Designing an antibody against YtxJ

The target is the bacillithiol system redox-active protein YtxJ from Bacteroidota, possibly a single domain of it: MSFFGKMFDKKADDKESLPHVFWNCLEEVSFDAIEKQSFEKPIVIFKHSTRCSISRFVWNRFQQDYDIPDEKAVVYYLDLLAYRSISNEIAEKFGVIHQSPQVIVLKEGKAVYNASHDAIEVEKLKFLL

The starting antibody Fv, with residues marked H: (heavy) or L: (light) and numbered sequentially along each chain, is: VH: DVQLQESGPSLVKPSQTLSLTCSVTGDKISFAAWSWIRKFPGNRLEYMGFVNAAGQTYYNPSLKSRISITRDTSKNQYYLDLNSVTTEDTATYYCANRNLRYWGQGTLVTVSA VL: DIVLTQSPATLSVTPGNSVSLSCRASQSVDNYLHWYQQKSHESPRLLIKYVSGRLSGIPSRFSGSGSGTDFTLSINSVETEDFGMYFCQQAYNKIFTFGGGTKLEIK

This is the structural model for those sequences.
């Protein structure tokens, strides 16, 4: 079995190998749907750079720490390396300076909070939700 | 707070379609992704597939084109249809959310002539 | 397909003793490995997410470790309510797979 061939196949554009998330995938819904949802329930967006070691550390900690009940927020995940155009569109639509990793909270069509890098903490999200 | 409950027939004949309903309370199904899982005799678990918040579906390749997952957001229900069943489809069927944190109680479906 | 192999298939233990349950993946699943308990006539219960993240309400005697392809669920000082089936599950792919399970039973 070729170890080398398997590595290349996994590295190239393989959405099937993307990490599972407990949350919805942002690329699967329109921004209009997300904006509409934000009027019913807060939206949490986590933008992750899958090849950055700091982003991986923060993402792993966020996943393990996240204990907010599902009824309190709708959570979206974005792989910003795979979907850079979507990440840029978020910055434009919601007026948030692009950062990575980044958490953004939306309420009523507006970004009401963002945090990046080591400032990302699940406990701080609880005060907003 | 989120609760799921399966309903449907407990006996289905071979070659027919197995149809189940999952009723969800405590959250809107349009805000999340929802799964079907089954447990065979002998304790083997199989993840069958899910429907995401946008209504897109993803299926276990082992079920090929026999499986269909649909939802009705106005009733806050989602559904499993499994076509052309055989006795090998006898199992306890569970509905669950995508991350498998919340499960229904499970319903045994026997496929027998 | 990612195959998860659990061992042993059956583990007999006297309450008060400690045990370790093994889950081995056919390829790396990074830290996307979860553990479930299923008691007789109950639905599966998520115990530990992402290898070592114990859920709220799960006793501290349960712990998880490992990475990549090799994972362990440890139960320190087993209690009588711990008997039942234990499953590992990978969430590396969109379509999850489960291990074959370990039955924990009283010795």

All structures and outcomes here are computed predictions, and none has been tested by experiment.

What do H:N52I, L:N31K and L:Y92I do to the starting design? H:Asn52 hydrogen-bonds to the target's Glu28 (target residues carry no prefix), L:Asn31 bonds to Asn60, and L:Tyr92 grazes the loop from Ser17 to His20. The variant ranks far worse. H:Ile52 merely rests on Glu28, L:Lys31 finds no steady partner and L:Ile92 skims Leu18. The pose shifts, and the bonds from H:Tyr58 to Glu28 and L:Tyr32 to Trp59 also go. Leaving the Glu28 carboxylate without these donors is a plausible cost.

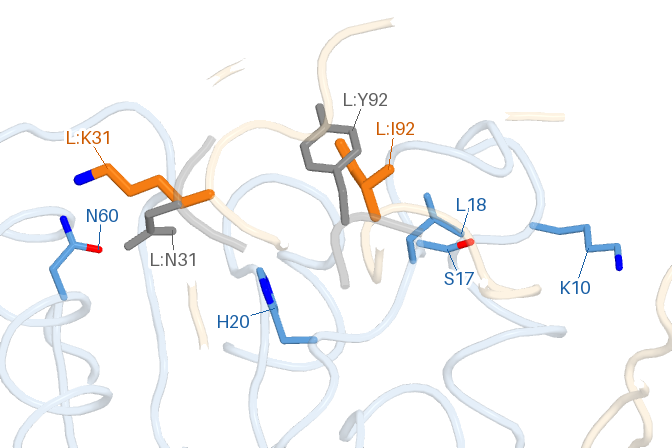
L:Y92I and L:N31K near Ser17, Leu18, His20 and Asn60, with old side chains gray, new ones orange and target residues blue. Here and below, any dashes link polar atoms that lie close in one sampled model; a bond that most other predictions lack is treated as absent in the text.

How do H:A33Q, H:A53I and L:Y32N fare? Both heavy-chain alanines barely reach Asn24, while L:Tyr32 lies on Pro19 and bonds to Trp59. The set is predicted to improve binding and becomes the current lead. H:Gln33 hydrogen-bonds to the Trp23 backbone, and H:Ile53 packs against Asn24 and Tyr76. The longer side chains probably fill space the alanines left empty, outweighing the contacts given up by L:Asn32, which only brushes Pro19.

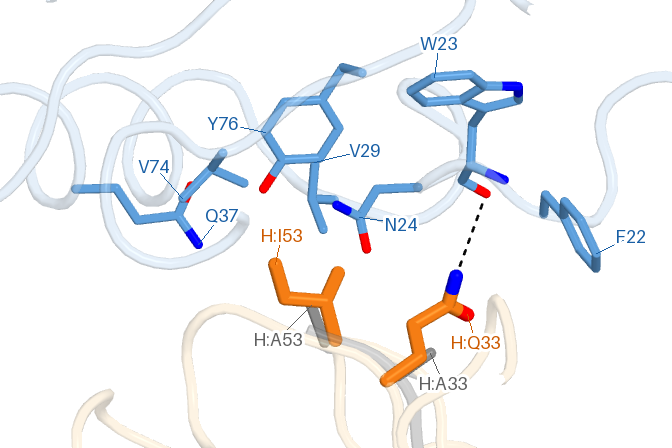
H:A53I and H:A33Q beside Trp23, Asn24 and Tyr76.

What comes of H:F31W, H:N97Y and L:A91T? H:Phe31 in CDR-H1 nestles among Gln37, Glu40, Lys41 and Val74, H:Asn97 bonds to Asp70, and L:Ala91 touches Phe22. Predicted binding is essentially unchanged, so the current lead stays. H:Trp31 keeps only Gln37 and Glu40, H:Tyr97 packs on Asp70, and L:Thr91 meets Val21. New backbone bonds elsewhere may offset the losses, which include the H:Tyr58 bond to Glu28.

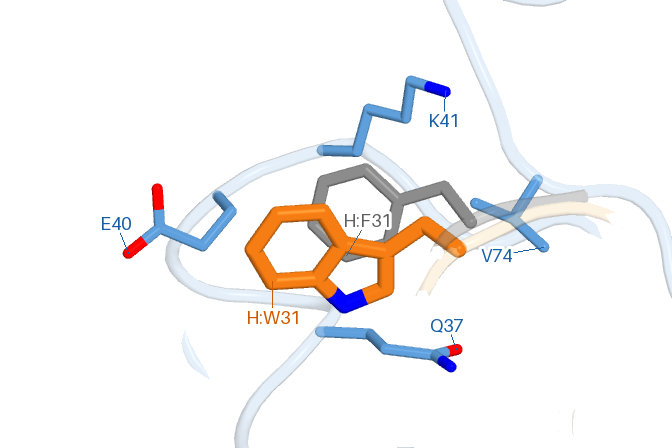
H:F31W with Gln37, Glu40, Lys41 and Val74.

What happens with H:Q33T and H:I53S? H:Gln33 bonds to the Trp23 backbone, and H:Ile53 covers Asn24 and Tyr76. This pair underperforms badly in silico. H:Thr33 bonds to Asn24 and H:Ser53 to Tyr76, while H:Val2 and H:Asp27 lose touch with Glu71. Short polar side chains apparently cannot replace the reach and packing of the longer pair, even when they find hydrogen bonds.

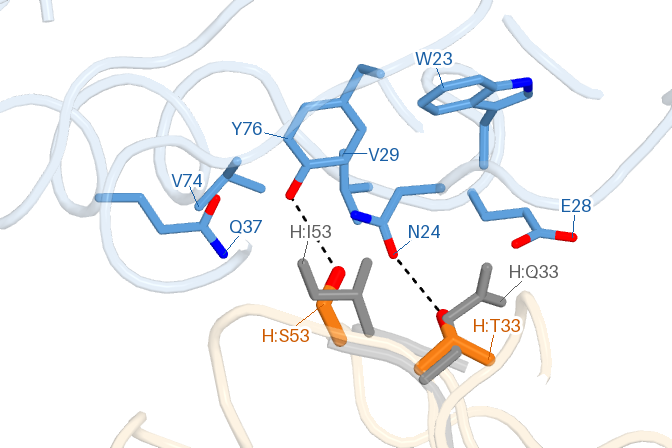
H:I53S and H:Q33T near Trp23, Asn24 and Tyr76.

Do H:G26L and L:N31P make a difference? H:Gly26 sits at the fringe of Glu71, and L:Asn31 hydrogen-bonds to Asn60. The variant ranks about level with the current lead and is not kept. Leucine and proline only graze those same partners, which suggests that the Asn60 bond is dispensable.

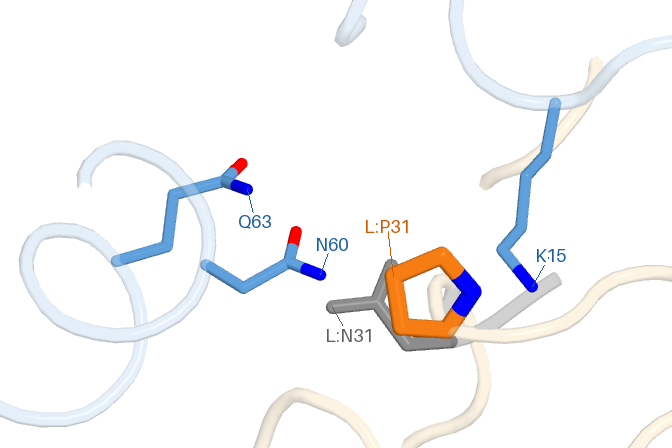
L:N31P near Lys15, Asn60 and Gln63.

What is the effect of H:A32Y, L:K49Y and L:K94I? H:Ala32 lightly touches Asn24, and L:Lys94 forms a salt bridge with Glu28. The framework residue L:Lys49 packs on Gln64 and bonds to the backbone of Gln63 and Tyr66. Predicted binding is sharply reduced. No reliable pose emerges, so there are no new contacts to interpret. Crowding at H:32 or the loss of either lysine could be responsible.

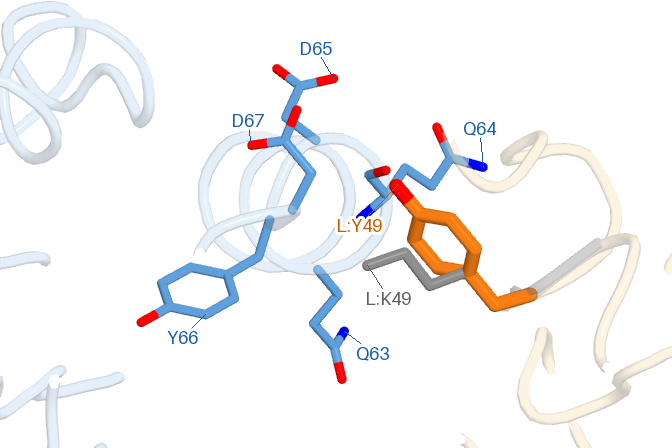
L:K49Y laid onto the current lead's pose, beside Gln63, Gln64 and Tyr66.

Where do H:F31G, H:Y58R and L:Y50M take the design? H:Phe31 occupies the site by Gln37 and Val74, and H:Tyr58 bonds to Glu28. L:Tyr50 in CDR-L2 packs on Phe22 and Gln63, with hydrogen bonds to Trp23, Gln63 and Gln64. The result is expected to be a much weaker binder. Glycine all but vacates its site, arginine has no steady contact, and methionine stays with Gln63 and Gln64 but leaves Phe22 and Trp23. Lost aromatic packing is a likely cause.

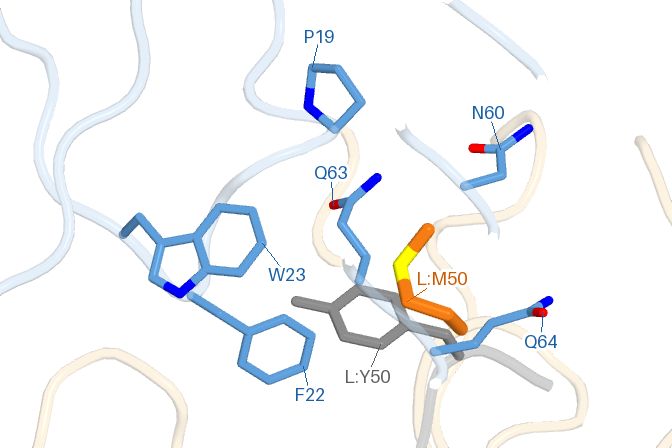
L:Y50M with Phe22, Trp23, Gln63 and Gln64.

How about H:S30K and H:A32N? These small CDR-H1 residues make only glancing contact, with Gln37 and Asn24 respectively. The pair outperforms the current lead in silico and replaces it. H:Lys30 forms a salt bridge with Glu40, and H:Asn32 hydrogen-bonds to Asp70. Each gives an acidic side chain a suitable partner at little apparent cost, though their shares of the gain are unknown.

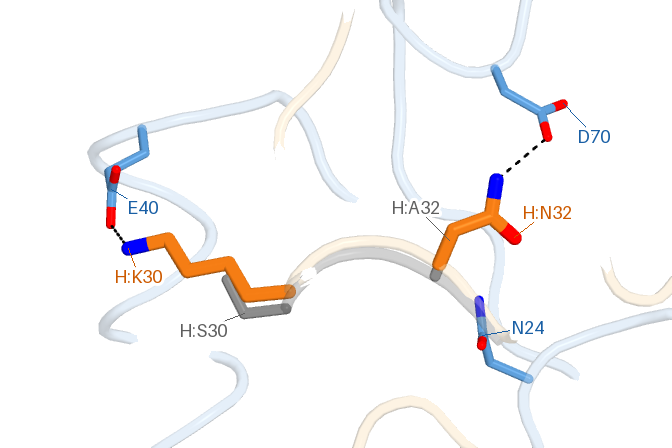
H:S30K and H:A32N with Asn24, Glu40 and Asp70.

What follows from H:G26Y, H:N99A and L:S56T? H:Gly26 skims Glu71, H:Asn99 in CDR-H3 rests on Phe22, and L:Ser56 has no steady contact. The ranking hardly moves, and the current lead stands. H:Tyr26 remains peripheral, L:Thr56 gains a bond to Asp67, and H:Ala99 still touches Phe22, suggesting that the asparagine's amide contributes little.

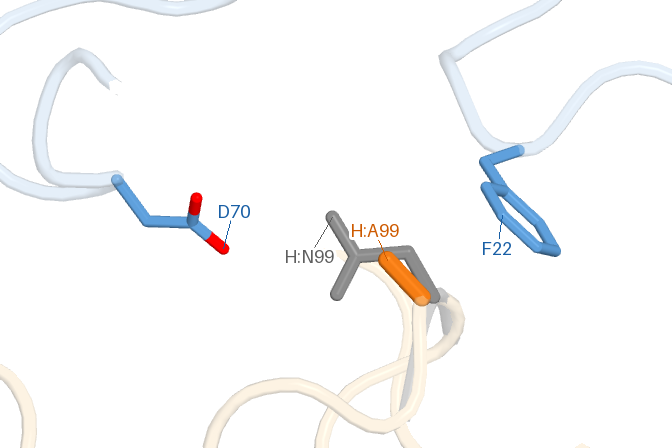
H:N99A near Phe22 and Asp70.

How does the design respond to H:G26A, H:F31K and L:N93D? H:Gly26 is marginal to Glu71, H:Phe31 packs from Gln37 across to Val74, and L:Asn93 has no regular partner. The combination is predicted to impair binding severely. H:Ala26 and L:Asp93 make only faint contacts, while H:Lys31 gains a salt bridge to Glu40 but loses Gln37. A charge may sit poorly between Val74 and the positive Lys41, especially with H:Lys28 and H:Lys30 already serving Glu40.

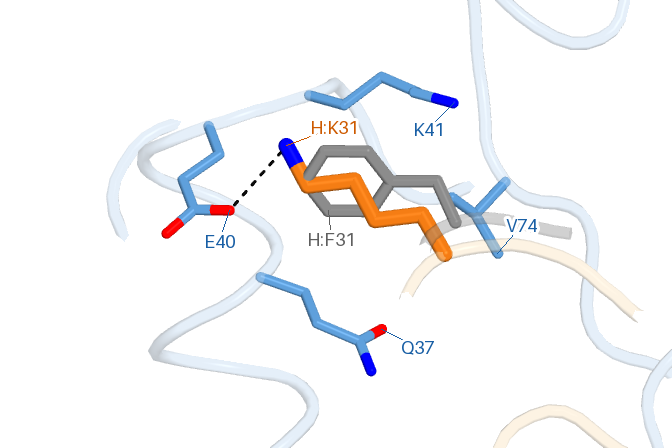
H:F31K among Gln37, Glu40, Lys41 and Val74.

What do H:Q33L, H:Y58H and L:Y92H bring? H:Gln33 now bonds to both Asn24 and the Trp23 backbone, H:Tyr58 bonds to Glu28, and L:Tyr92 lies on Pro19. The variant ranks worse. H:Leu33 still packs on Asn24 but cannot form the glutamine's hydrogen bonds, and H:His58 loses steady contact. L:His92 moves to Ser17 and bonds to its backbone, which seems insufficient compensation.

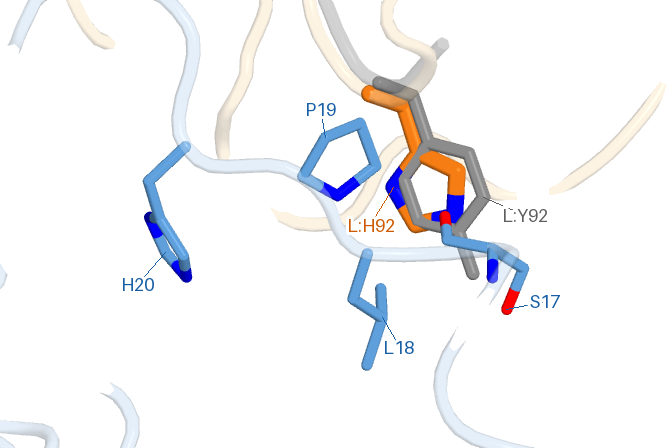
L:Y92H along Ser17, Leu18, Pro19 and His20.

What happens under H:N52Y, L:G53Y and L:Q89Y? H:Asn52 in CDR-H2 bonds to Glu28, while L:Gly53 and L:Gln89 just brush Gln64 and Phe22. Predicted binding drops steeply. L:Tyr53 gains a bond to Gln64 and L:Tyr89 grazes Val21, but H:Tyr52 only leans on Glu28. Nearby, H:Tyr58 loses its bond to Glu28, H:Gln33 its bond to Trp23, and H:Ile53 its packing on Asn24. As with isoleucine earlier, a larger residue at H:52 may unsettle this polar patch.

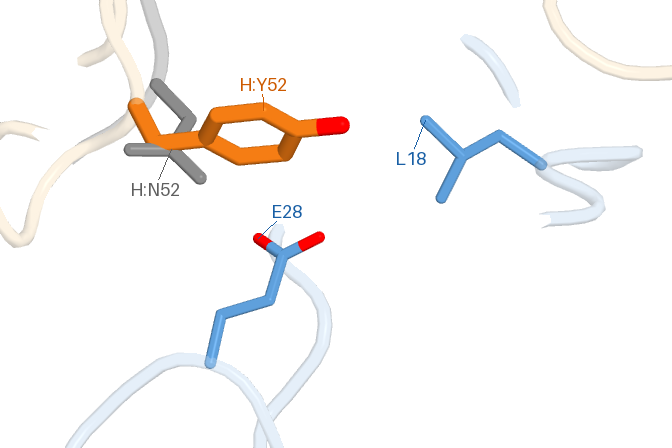
H:N52Y near Leu18 and Glu28.

Do H:D27Y, L:G53S and L:F96W change the picture? H:Asp27 forms a salt bridge with Lys41 and touches Glu71, L:Gly53 skims Gln64, and L:Phe96 packs on Phe22. The variant performs much like the current lead in silico and is set aside. H:Tyr27 trades the bridge for packing on Asp70 and Glu71, L:Ser53 bonds to the Gln64 backbone, and L:Trp96 keeps Phe22. Gains and losses seem to cancel.

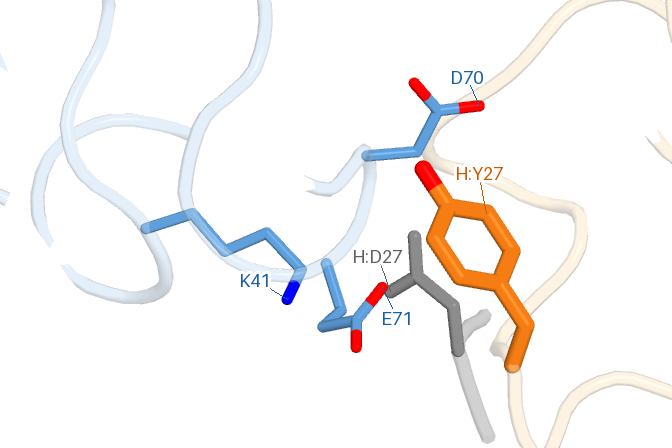
H:D27Y with Lys41, Asp70 and Glu71.

What results from H:F31L, H:N99R and L:K94E? H:Phe31 contacts Gln37, Glu40, Lys41 and Val74, H:Asn99 touches only Phe22, and L:Lys94 now rests on His20. This variant is expected to be a stronger binder and becomes the current lead. H:Arg99 stretches across Phe22, Trp23 and Tyr66, bonds to the Ile68 backbone and forms a salt bridge with Asp70. H:Leu31 keeps all but Glu40, L:Glu94 meets Val21, and H:Tyr102 gains a bond to Glu71. Arginine is the likeliest contributor, since its long chain suits aromatic neighbors and its charged tip suits the acid, but it is not tested alone.

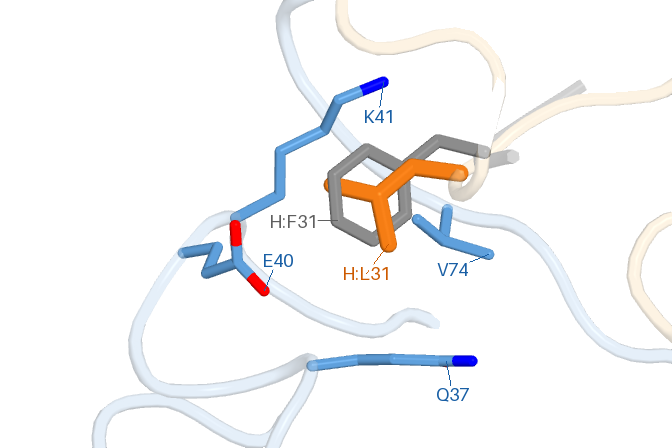
H:F31L with Gln37, Glu40, Lys41 and Val74.

How do H:D27E, L:Y50W and L:Y92F compare? H:Asp27 pairs with Lys41, L:Tyr92 lies on Pro19, and L:Tyr50 packs on Phe22, Gln63 and Gln64 while bonding to both glutamines. Predicted binding is about the same, leaving the current lead in place. H:Glu27 keeps the bridge but approaches the like-charged Asp70, and L:Phe92 keeps Pro19. L:Trp50 loses the hydrogen bonds yet preserves the packing and adds Leu18, so the ring may matter more than the hydroxyl.

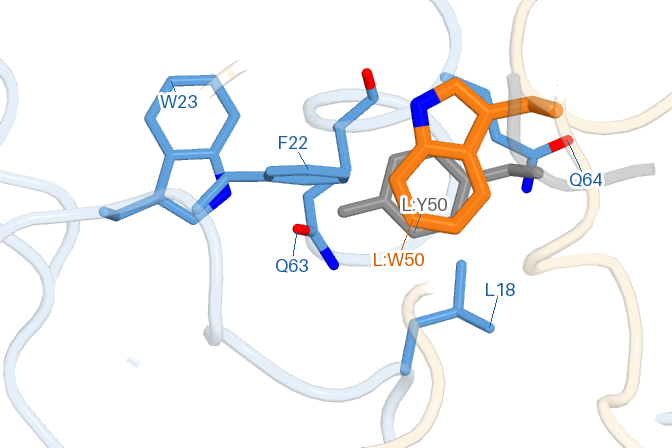
L:Y50W with Leu18, Phe22, Gln63 and Gln64.

What about H:N32Y, H:Y58F and L:K49P? H:Asn32 bonds to Asp70, H:Tyr58 by now barely reaches Glu28, and L:Lys49 bonds to the backbone of Gln63, Gln64 and Tyr66. The variant ranks far below the current lead, and its placement on the target is too uncertain to read contacts from. Proline cannot supply the lysine's bonds and may distort the framework. However, both trials that replace L:Lys49 also put tyrosine at H:32, so the effects cannot be separated.

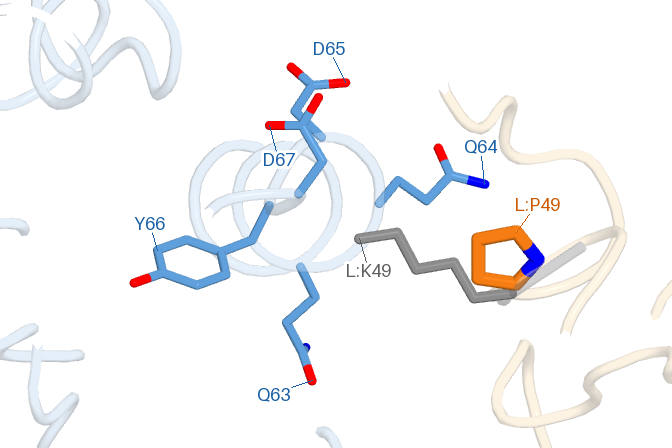
L:K49P superimposed on the current lead's pose, beside Gln63, Gln64 and Tyr66.

What do H:R99Y and L:Y50S do? H:Arg99 links Phe22, Trp23 and Tyr66 to Ile68 and Asp70, while L:Tyr50 covers Phe22, Gln63 and Gln64. The pair underperforms by a wide margin in silico. H:Tyr99 packs along Val21 to Trp23 and bonds to the Trp23 backbone, but gives up Tyr66, Ile68 and Asp70. L:Ser50 scarcely reaches the glutamines, and H:Arg98 loses Val21 and Phe22. Losing both the salt bridge and the L:50 ring probably explains the fall.

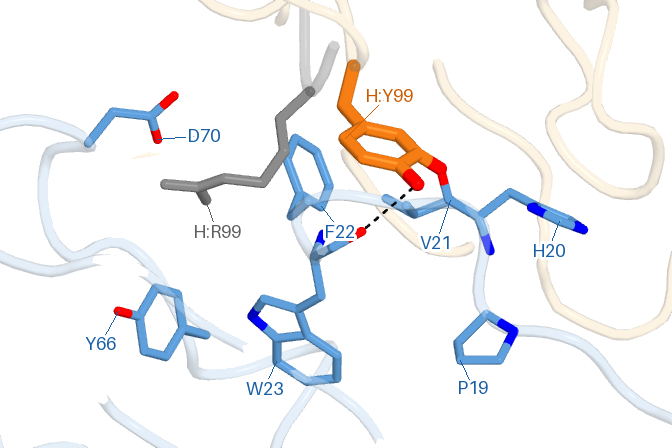
H:R99Y near Val21, Phe22, Trp23, Tyr66 and Asp70.

The best design overall carries H:S30K, H:F31L, H:A32N, H:A33Q, H:A53I, H:N99R, L:Y32N and L:K94E. It ranks far better than the start, with a confidently predicted interface: VH: DVQLQESGPSLVKPSQTLSLTCSVTGDKIKLNQWSWIRKFPGNRLEYMGFVNIAGQTYYNPSLKSRISITRDTSKNQYYLDLNSVTTEDTATYYCANRRLRYWGQGTLVTVSA VL: DIVLTQSPATLSVTPGNSVSLSCRASQSVDNNLHWYQQKSHESPRLLIKYVSGRLSGIPSRFSGSGSGTDFTLSINSVETEDFGMYFCQQAYNEIFTFGGGTKLEIK

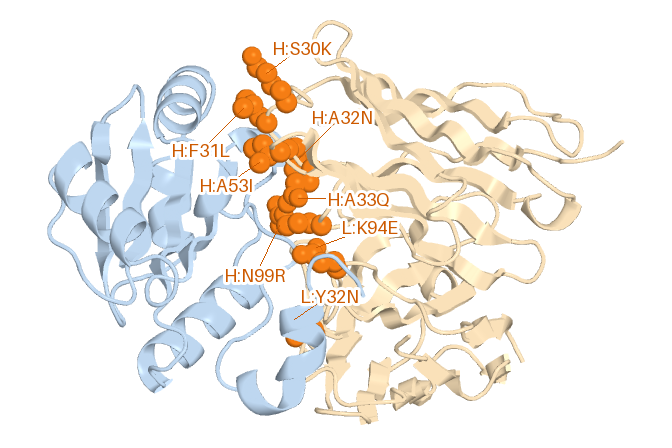
The final complex, with the target pale blue, the binder pale orange and side chains that differ from the start as orange spheres.

What does this target want from a binder? Although the substitutions are all tested in groups, the predictions favor packing around Phe22 combined with donors and positive charges for the target's acids. That means arginine at H:99 and asparagine at H:32 for Asp70, lysines at H:28 and H:30 for Glu40, and asparagine at H:52 for Glu28. They also favor glutamine at H:33 and isoleucine at H:53 around Asn24, a hydrophobic side chain such as leucine at H:31, an aromatic ring at L:50, and lysine at L:49 facing the target's backbone.

The predictions argue against glycine or lysine at H:31, larger residues at H:52, shortening H:33 and H:53, and removing the ring at L:50. Tyrosine at H:32 together with loss of L:Lys49 also looks risky. Extra hydrogen bonds at the edge of the site bring no evident gain, and new polar contacts seem most useful when the existing packing is preserved.